A nanobody against a bacterial cytochrome c domain

The surface this nanobody covers on its target, a bacterial cytochrome c domain-containing protein, is a patchwork of helix and loop that mixes aromatic and aliphatic side chains with polar and charged ones. All structures and outcomes here are computed, so any effect on binding, however reasonable it looks, remains a prediction.

Target sequence: MRLHALLVITLVAACGEDVIGEDTAASCPPTDPPSFTNFGEAFFTSYCLDCHSQAKRGDDRNGAPVTIDFDTRSLVRENTSRIDKQAAFGPAAQNRLMPPSDHAAQPTDAERIRLGEYIGCEIGR

Starting nanobody: QVQLQESGGGLVQPGGSLRLSCAASGSIFSLYTMGWYRQDPGKGRELVALIARGGITNYAGSVKGRFTISRDNAKNTVYLEMSSLKPEDTAVYYCNARGFGDDTPPPTFWGQGTQVTVSS

Predicted structure:
Amino acid sequence: MRLHALLVITLVAACGEDVIGEDTAASCPPTDPPSFTNFGEAFFTSYCLDCHSQAKRGDDRNGAPVTIDFDTRSLVRENTSRIDKQAAFGPAAQNRLMPPSDHAAQPTDAERIRLGEYIGCEIGR
Amino acid sequence: QVQLQESGGGLVQPGGSLRLSCAASGSIFSLYTMGWYRQDPGKGRELVALIARGGITNYAGSVKGRFTISRDNAKNTVYLEMSSLKPEDTAVYYCNARGFGDDTPPPTFWGQGTQVTVSS
Repeated sequence: MRLHALLVITLVAACGEDVIGEDTAASCPPTDPPSFTNFGEAFFTSYCLDCHSQAKRGDDRNGAPVTIDFDTRSLVRENTSRIDKQAAFGPAAQNRLMPPSDHAAQPTDAERIRLGEYIGCEIGR
Repeated sequence: QVQLQESGGGLVQPGGSLRLSCAASGSIFSLYTMGWYRQDPGKGRELVALIARGGITNYAGSVKGRFTISRDNAKNTVYLEMSSLKPEDTAVYYCNARGFGDDTPPPTFWGQGTQVTVSS
């Protein structure tokens, strides 16, 4: 006899960082490299700026630390190691910690590979 | 000062189509990532579609294959073509303009919203 229970789970998007992934070792490709303009603007707007924006305050940040934002290229560059270890794919790791699994939008595996390559370009390997 | 004005919302039956438009004042359009967000009562705004200033588009998984975003820089207008509409697409749809700078936080602009209701 199977017991059927309807469990209503209220999911709240959590943008905090309690777990750290691994360095992907991704590098900048020699041809058609991703840039902030041709890749980053769309990527960070799609997946990150809901929480990681200087325009967001208090509870609107959904737990994102107040100093971790991606509104500008300089802010992204200040956080390349964090972004890599939380969200990017590369030869040494496949990181899926951000966005949280209950976020409405999730990067594809191809987008995460491209993110790793973008990080490689920003840091010069 | 920038203003965004949405139009094209309304009541439509399931399976129907709508085209939303967002007209931007001034010349900021070509410098901005343009997007459509939607909001159910009591919830935050969710990204539906965006089109970056370089032309790259992205879509929420729930609308991919059914919605198409496009932009006309000469008319300072972004469009959302919505097809195969479902009751769960019912929401207020907002146009958004987001700029990116190297060092200075960019301004962000929102329209007033246009209601889309999908109901039989």

Residues are numbered sequentially along each chain, not by an antibody scheme. Every swap is in the nanobody, and each candidate is built on and compared with the baseline, the best design so far. The first baseline is the starting sequence, which has no reliably predicted position on the target.

Candidate 1. G54S, in CDR2, ranks higher. The design now adopts a defined pose, with the new serine just grazing target T37. So light a contact hardly explains the gain. Serine allows fewer backbone conformations than glycine, so it may help by steadying the loop. The swap is carried forward.

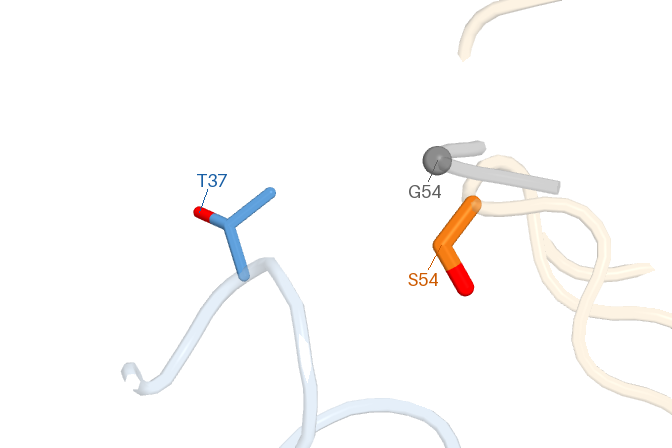
G54S beside target T37, with the old side chain in gray, the new one in orange and target residues in blue. The close-ups each come from a single predicted structure, whose polar contacts are dashed; only those that persist from model to model count as bonds in the text.

Candidate 2. With G101S, in CDR3, the design ranks higher than the new baseline. Glycine and serine make the same backbone-to-backbone hydrogen bond with target R73, so the contacts do not account for the difference. One possibility is that a less flexible loop holds that bond in place more easily. S101 joins the baseline.

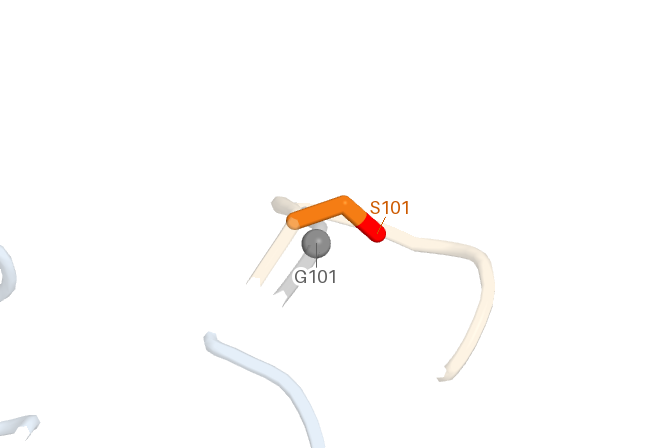
The G101S swap, with no target residue near enough to be drawn.

Candidate 3. F100L, next door in CDR3, ranks far lower. The phenylalanine rests against target F36, E41 and L49, and with leucine the complex can no longer be placed reliably. Leucine is hydrophobic too, but smaller and not flat, which suggests that this patch needs the broad face of a ring. The baseline keeps F100.

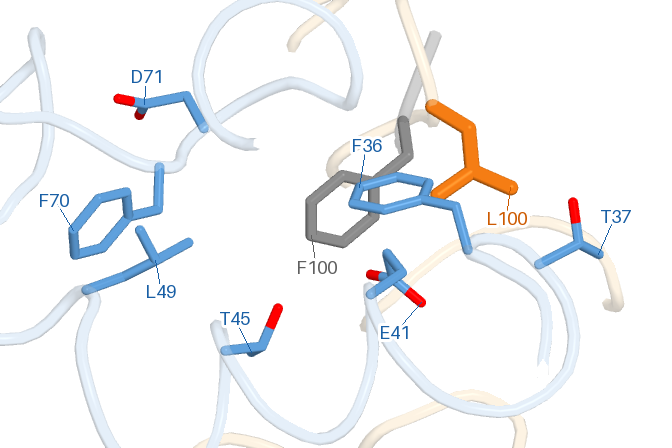
F100L among target F36, T37, E41, T45, L49, F70 and D71.

Candidate 4. I28S, in CDR1, leaves the ranking essentially unchanged. Neither isoleucine nor serine is in consistent contact with the target, which probably explains why a move from greasy to polar matters so little. The swap is not kept.

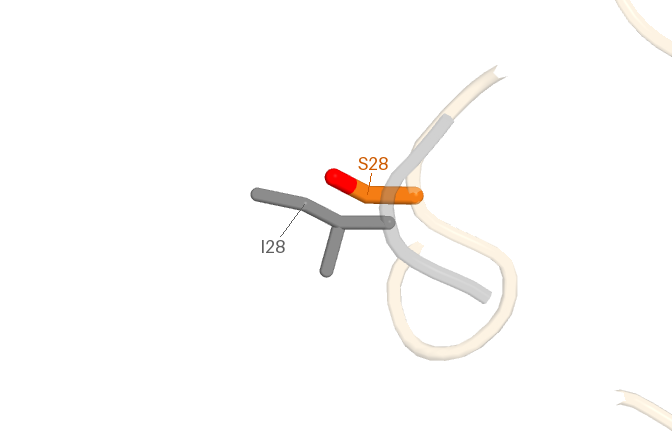
The I28S swap, with no target residue within drawing range.

Candidate 5. The CDR3 swap P105W ranks far lower. Proline only brushes target Q54 and T72, yet with tryptophan there is no dependable pose. The large indole may not fit, or the loop may rely on the way proline restricts its backbone. A light contact, then, does not guarantee a position that is free to change. P105 stays.

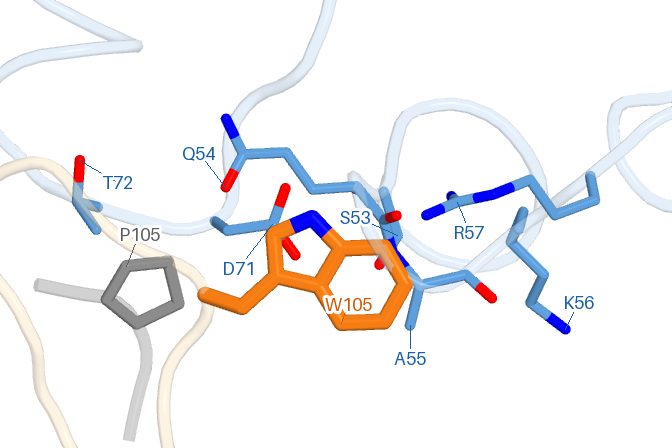
P105W, laid onto the baseline's pose, near target S53, Q54, A55, K56, R57, D71 and T72.

Candidate 6. Y59H, in CDR2, ranks lower. Tyrosine skims target A105, while the smaller histidine makes no lasting contact. The effect spreads to the adjoining framework: nanobody A60 stops leaning on target A104, and nanobody G61 loses its backbone hydrogen bond to the same residue. Nanobody L50 gains contact with target S46, apparently too little to compensate. The tyrosine may support this edge of the interface, and it is retained.

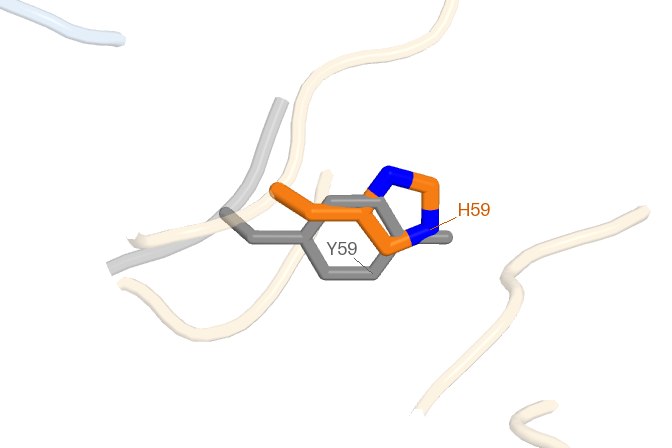
The Y59H swap, with no target residue close enough to appear.

Candidate 7. Also in CDR2, T57I ranks higher. Neither residue makes a steady contact with the target, so the interface offers no direct explanation. Isoleucine keeps threonine's branched shape while replacing the hydroxyl with hydrocarbon, and any benefit may lie within the nanobody itself. The baseline now carries G54S/T57I/G101S.

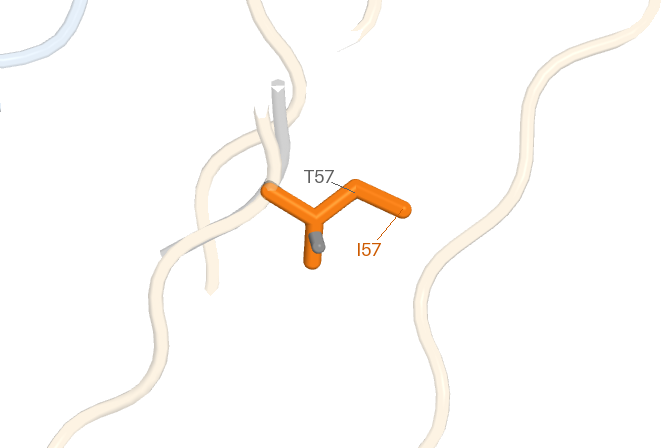
The T57I swap, with no target residue near enough to be shown.

Candidate 8. On this updated baseline, F100L again ranks far lower. The ring lies against target F36 and E41, and substituting leucine once more leaves the pose unresolved. T57I has evidently not eased the dependence on phenylalanine, so F100 remains.

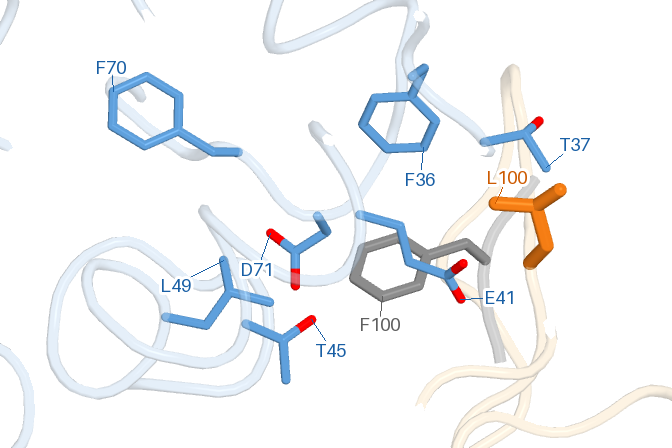
F100L with target F36, T37, E41, T45, L49, F70 and D71 around it.

Candidate 9. Retried on the same baseline, I28S ranks about level with it. As before, neither side chain engages the target in a sustained way. The position seems indifferent to this swap in both backgrounds, and isoleucine stays.

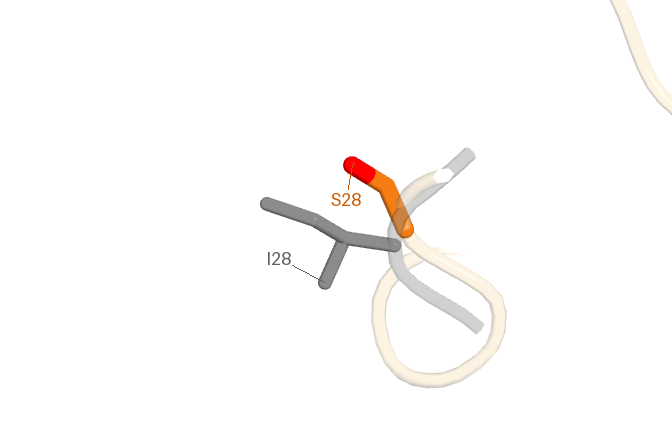
I28S in close-up, with no target residue in drawing range.

Candidate 10. F29V/F100L, pairing a CDR1 swap with the CDR3 one, ranks lower. Position 29 has no steady target contact before or after. This time leucine does hold a pose, touching target T37 as well as the F36 and E41 that phenylalanine covers. Nanobody T33 gains a hydrogen bond to target E41, but salt bridges are lost between nanobody R53 and target E41 and between nanobody D102 and target R73. Leucine can thus reach the patch, though seemingly at a cost to the surrounding arrangement. The contacts do not show why the drop is milder than with F100L alone. Neither swap is kept.

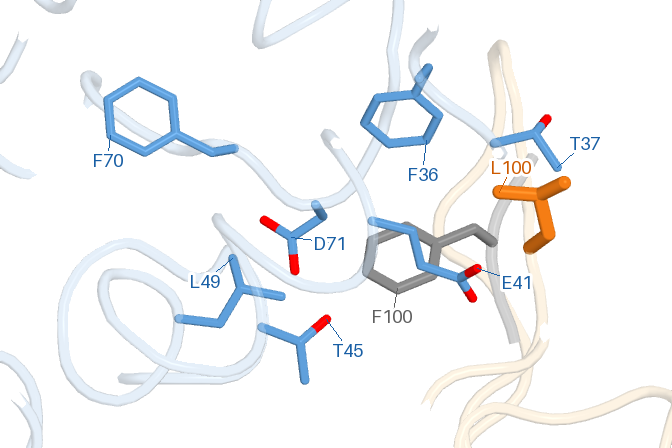
The F100L swap of this pair, amid target F36, T37, E41, T45, L49, F70 and D71.

Candidate 11. The double CDR3 swap G99L/P106L ranks higher. Neither position keeps up contact with the target, with the old residues or the new. Elsewhere, nanobody T33 settles against target T45, and the salt bridge from nanobody D102 to target R73 disappears. The leucines sit directly beside F100 and P105 and may alter how the loop presents them. Because they arrive together, neither can be given the credit. Both enter the baseline.

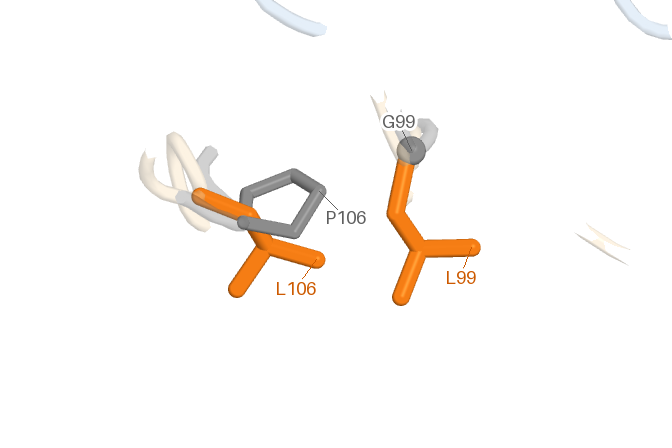
The G99L and P106L swaps, with no target residue close enough to be drawn.

Candidate 12. S54D/P105L, spanning CDR2 and CDR3, ranks far lower. In the baseline, S54 sits against target N38, and P105 against target D71 and T72. Aspartate makes only glancing contact with target T37 and N38, while leucine keeps D71 but lets go of T72. Added negative charge may be unwelcome on a surface that includes target E41, and losing proline may loosen CDR3. The pair does not separate these possibilities, and both swaps are dropped.

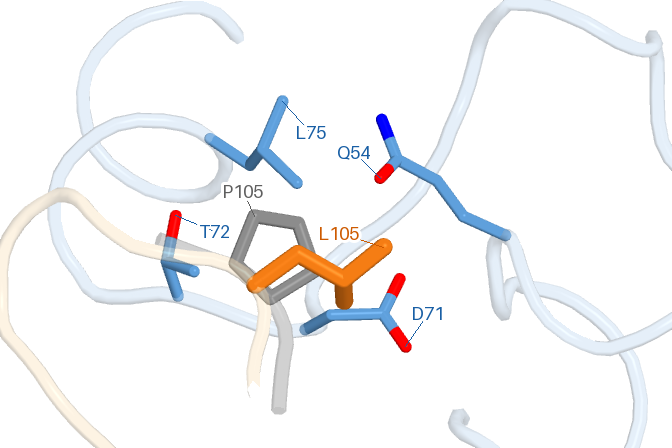
The P105L swap of this pair, near target Q54, D71, T72 and L75.

Candidate 13. P105G ranks far lower as well. Proline's seat on target D71 and T72 gives way to a complex with no settled pose. Glycine has no side chain to crowd the target, so excess bulk cannot be the whole story at this position. Every replacement tried removes proline's ring, which suggests that its compact shape and backbone constraint are what count. The baseline stands.

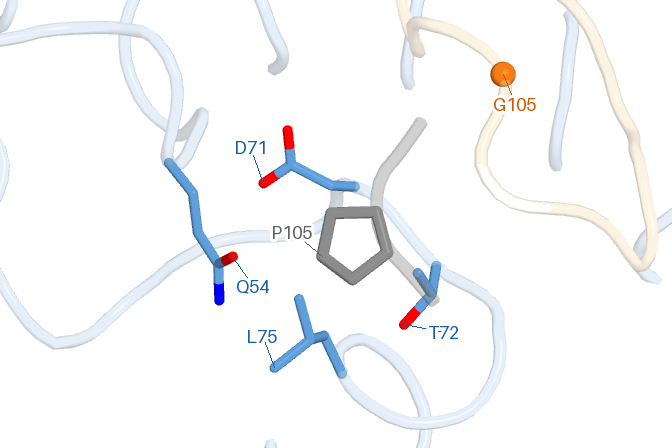
P105G, laid onto the baseline's pose, near target Q54, D71, T72 and L75.

Candidate 14. For D102E, in CDR3, the ranking barely moves. Both acids lie against target R73, form backbone-to-backbone hydrogen bonds with target R73 and S74, and make a further backbone hydrogen bond to S74. The longer glutamate adds a salt bridge with R73, and nanobody S101 regains its backbone bond to that arginine, without a clear benefit. The shared backbone pairing probably matters more than the charge pair, in keeping with candidate 11. D102 is retained.

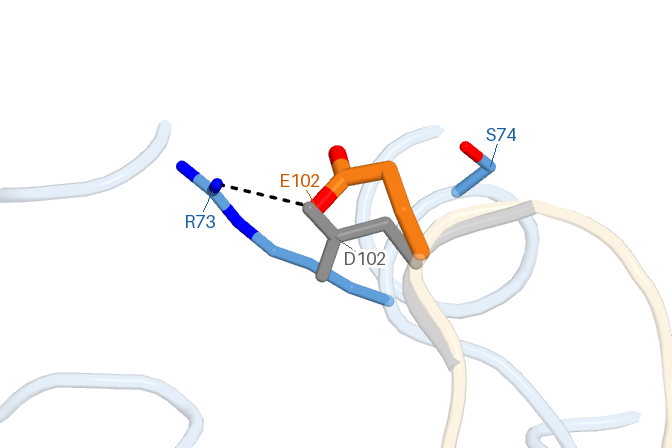
D102E next to target R73 and S74.

Candidate 15. F100N ranks far lower. Phenylalanine now spans target F36, E41, L49 and D71, whereas the small, polar asparagine reaches only F36 and E41. Nanobody T33 trades its contact with target T45 for a hydrogen bond to target E41, nanobody R53 loses its salt bridge to E41, and nanobody S54 leaves target N38. As with leucine, removing the ring appears to unsettle the interface well beyond one position. The swap is discarded.

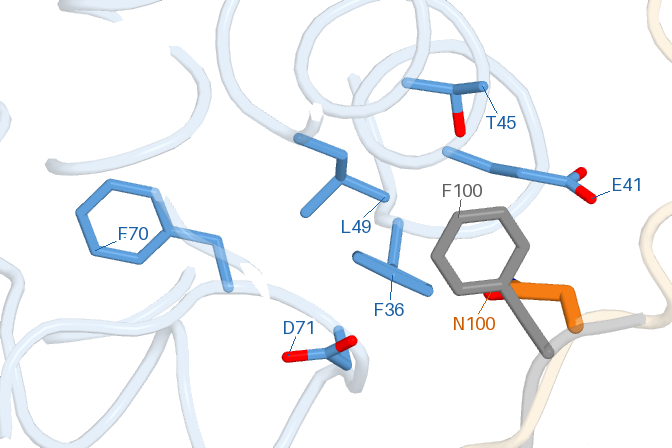
F100N among target F36, E41, T45, L49, F70 and D71.

The best design overall is candidate 11, carrying G54S/T57I/G99L/G101S/P106L. It ranks far higher than the start, and its interface is predicted with confidence.

Final nanobody: QVQLQESGGGLVQPGGSLRLSCAASGSIFSLYTMGWYRQDPGKGRELVALIARSGIINYAGSVKGRFTISRDNAKNTVYLEMSSLKPEDTAVYYCNARLFSDDTPLPTFWGQGTQVTVSS

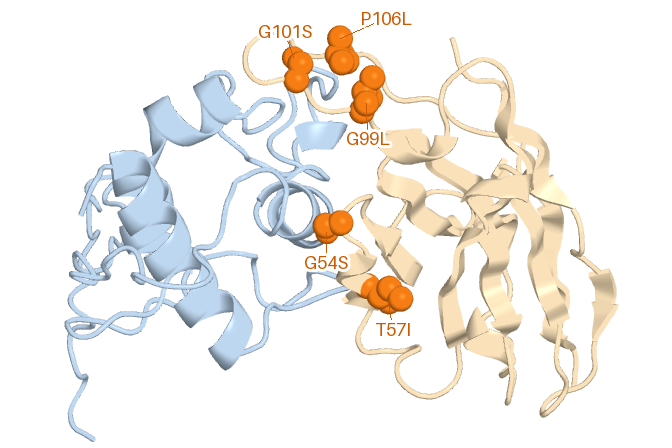
The whole final complex, with the target in pale blue, the nanobody in pale orange and the side chains that differ from the start as orange spheres.

For this target, the predictions favor a CDR3 with an aromatic ring at position 100, covering target F36, E41, L49 and D71, and a proline at 105 against target D71 and T72. Between them, either acid serves at 102, whose backbone pairs with target R73 and S74. In CDR2 they favor a small polar serine at 54, beside target N38, and tyrosine at 59, next to the framework residues that meet target A104.

The modelled interface also sets nanobody L50, A52 and I56 against target A42, with R53 forming a salt bridge to target E41 and N58 hydrogen bonding to target S46 and Y47, though none of these is varied here. Away from steady contact, the predictions prefer I57 and the L99/L106 pair, and they favor serine over glycine at 101. They argue against shrinking F100, replacing P105 or putting histidine at 59, and against assuming that an extra salt bridge will improve a design.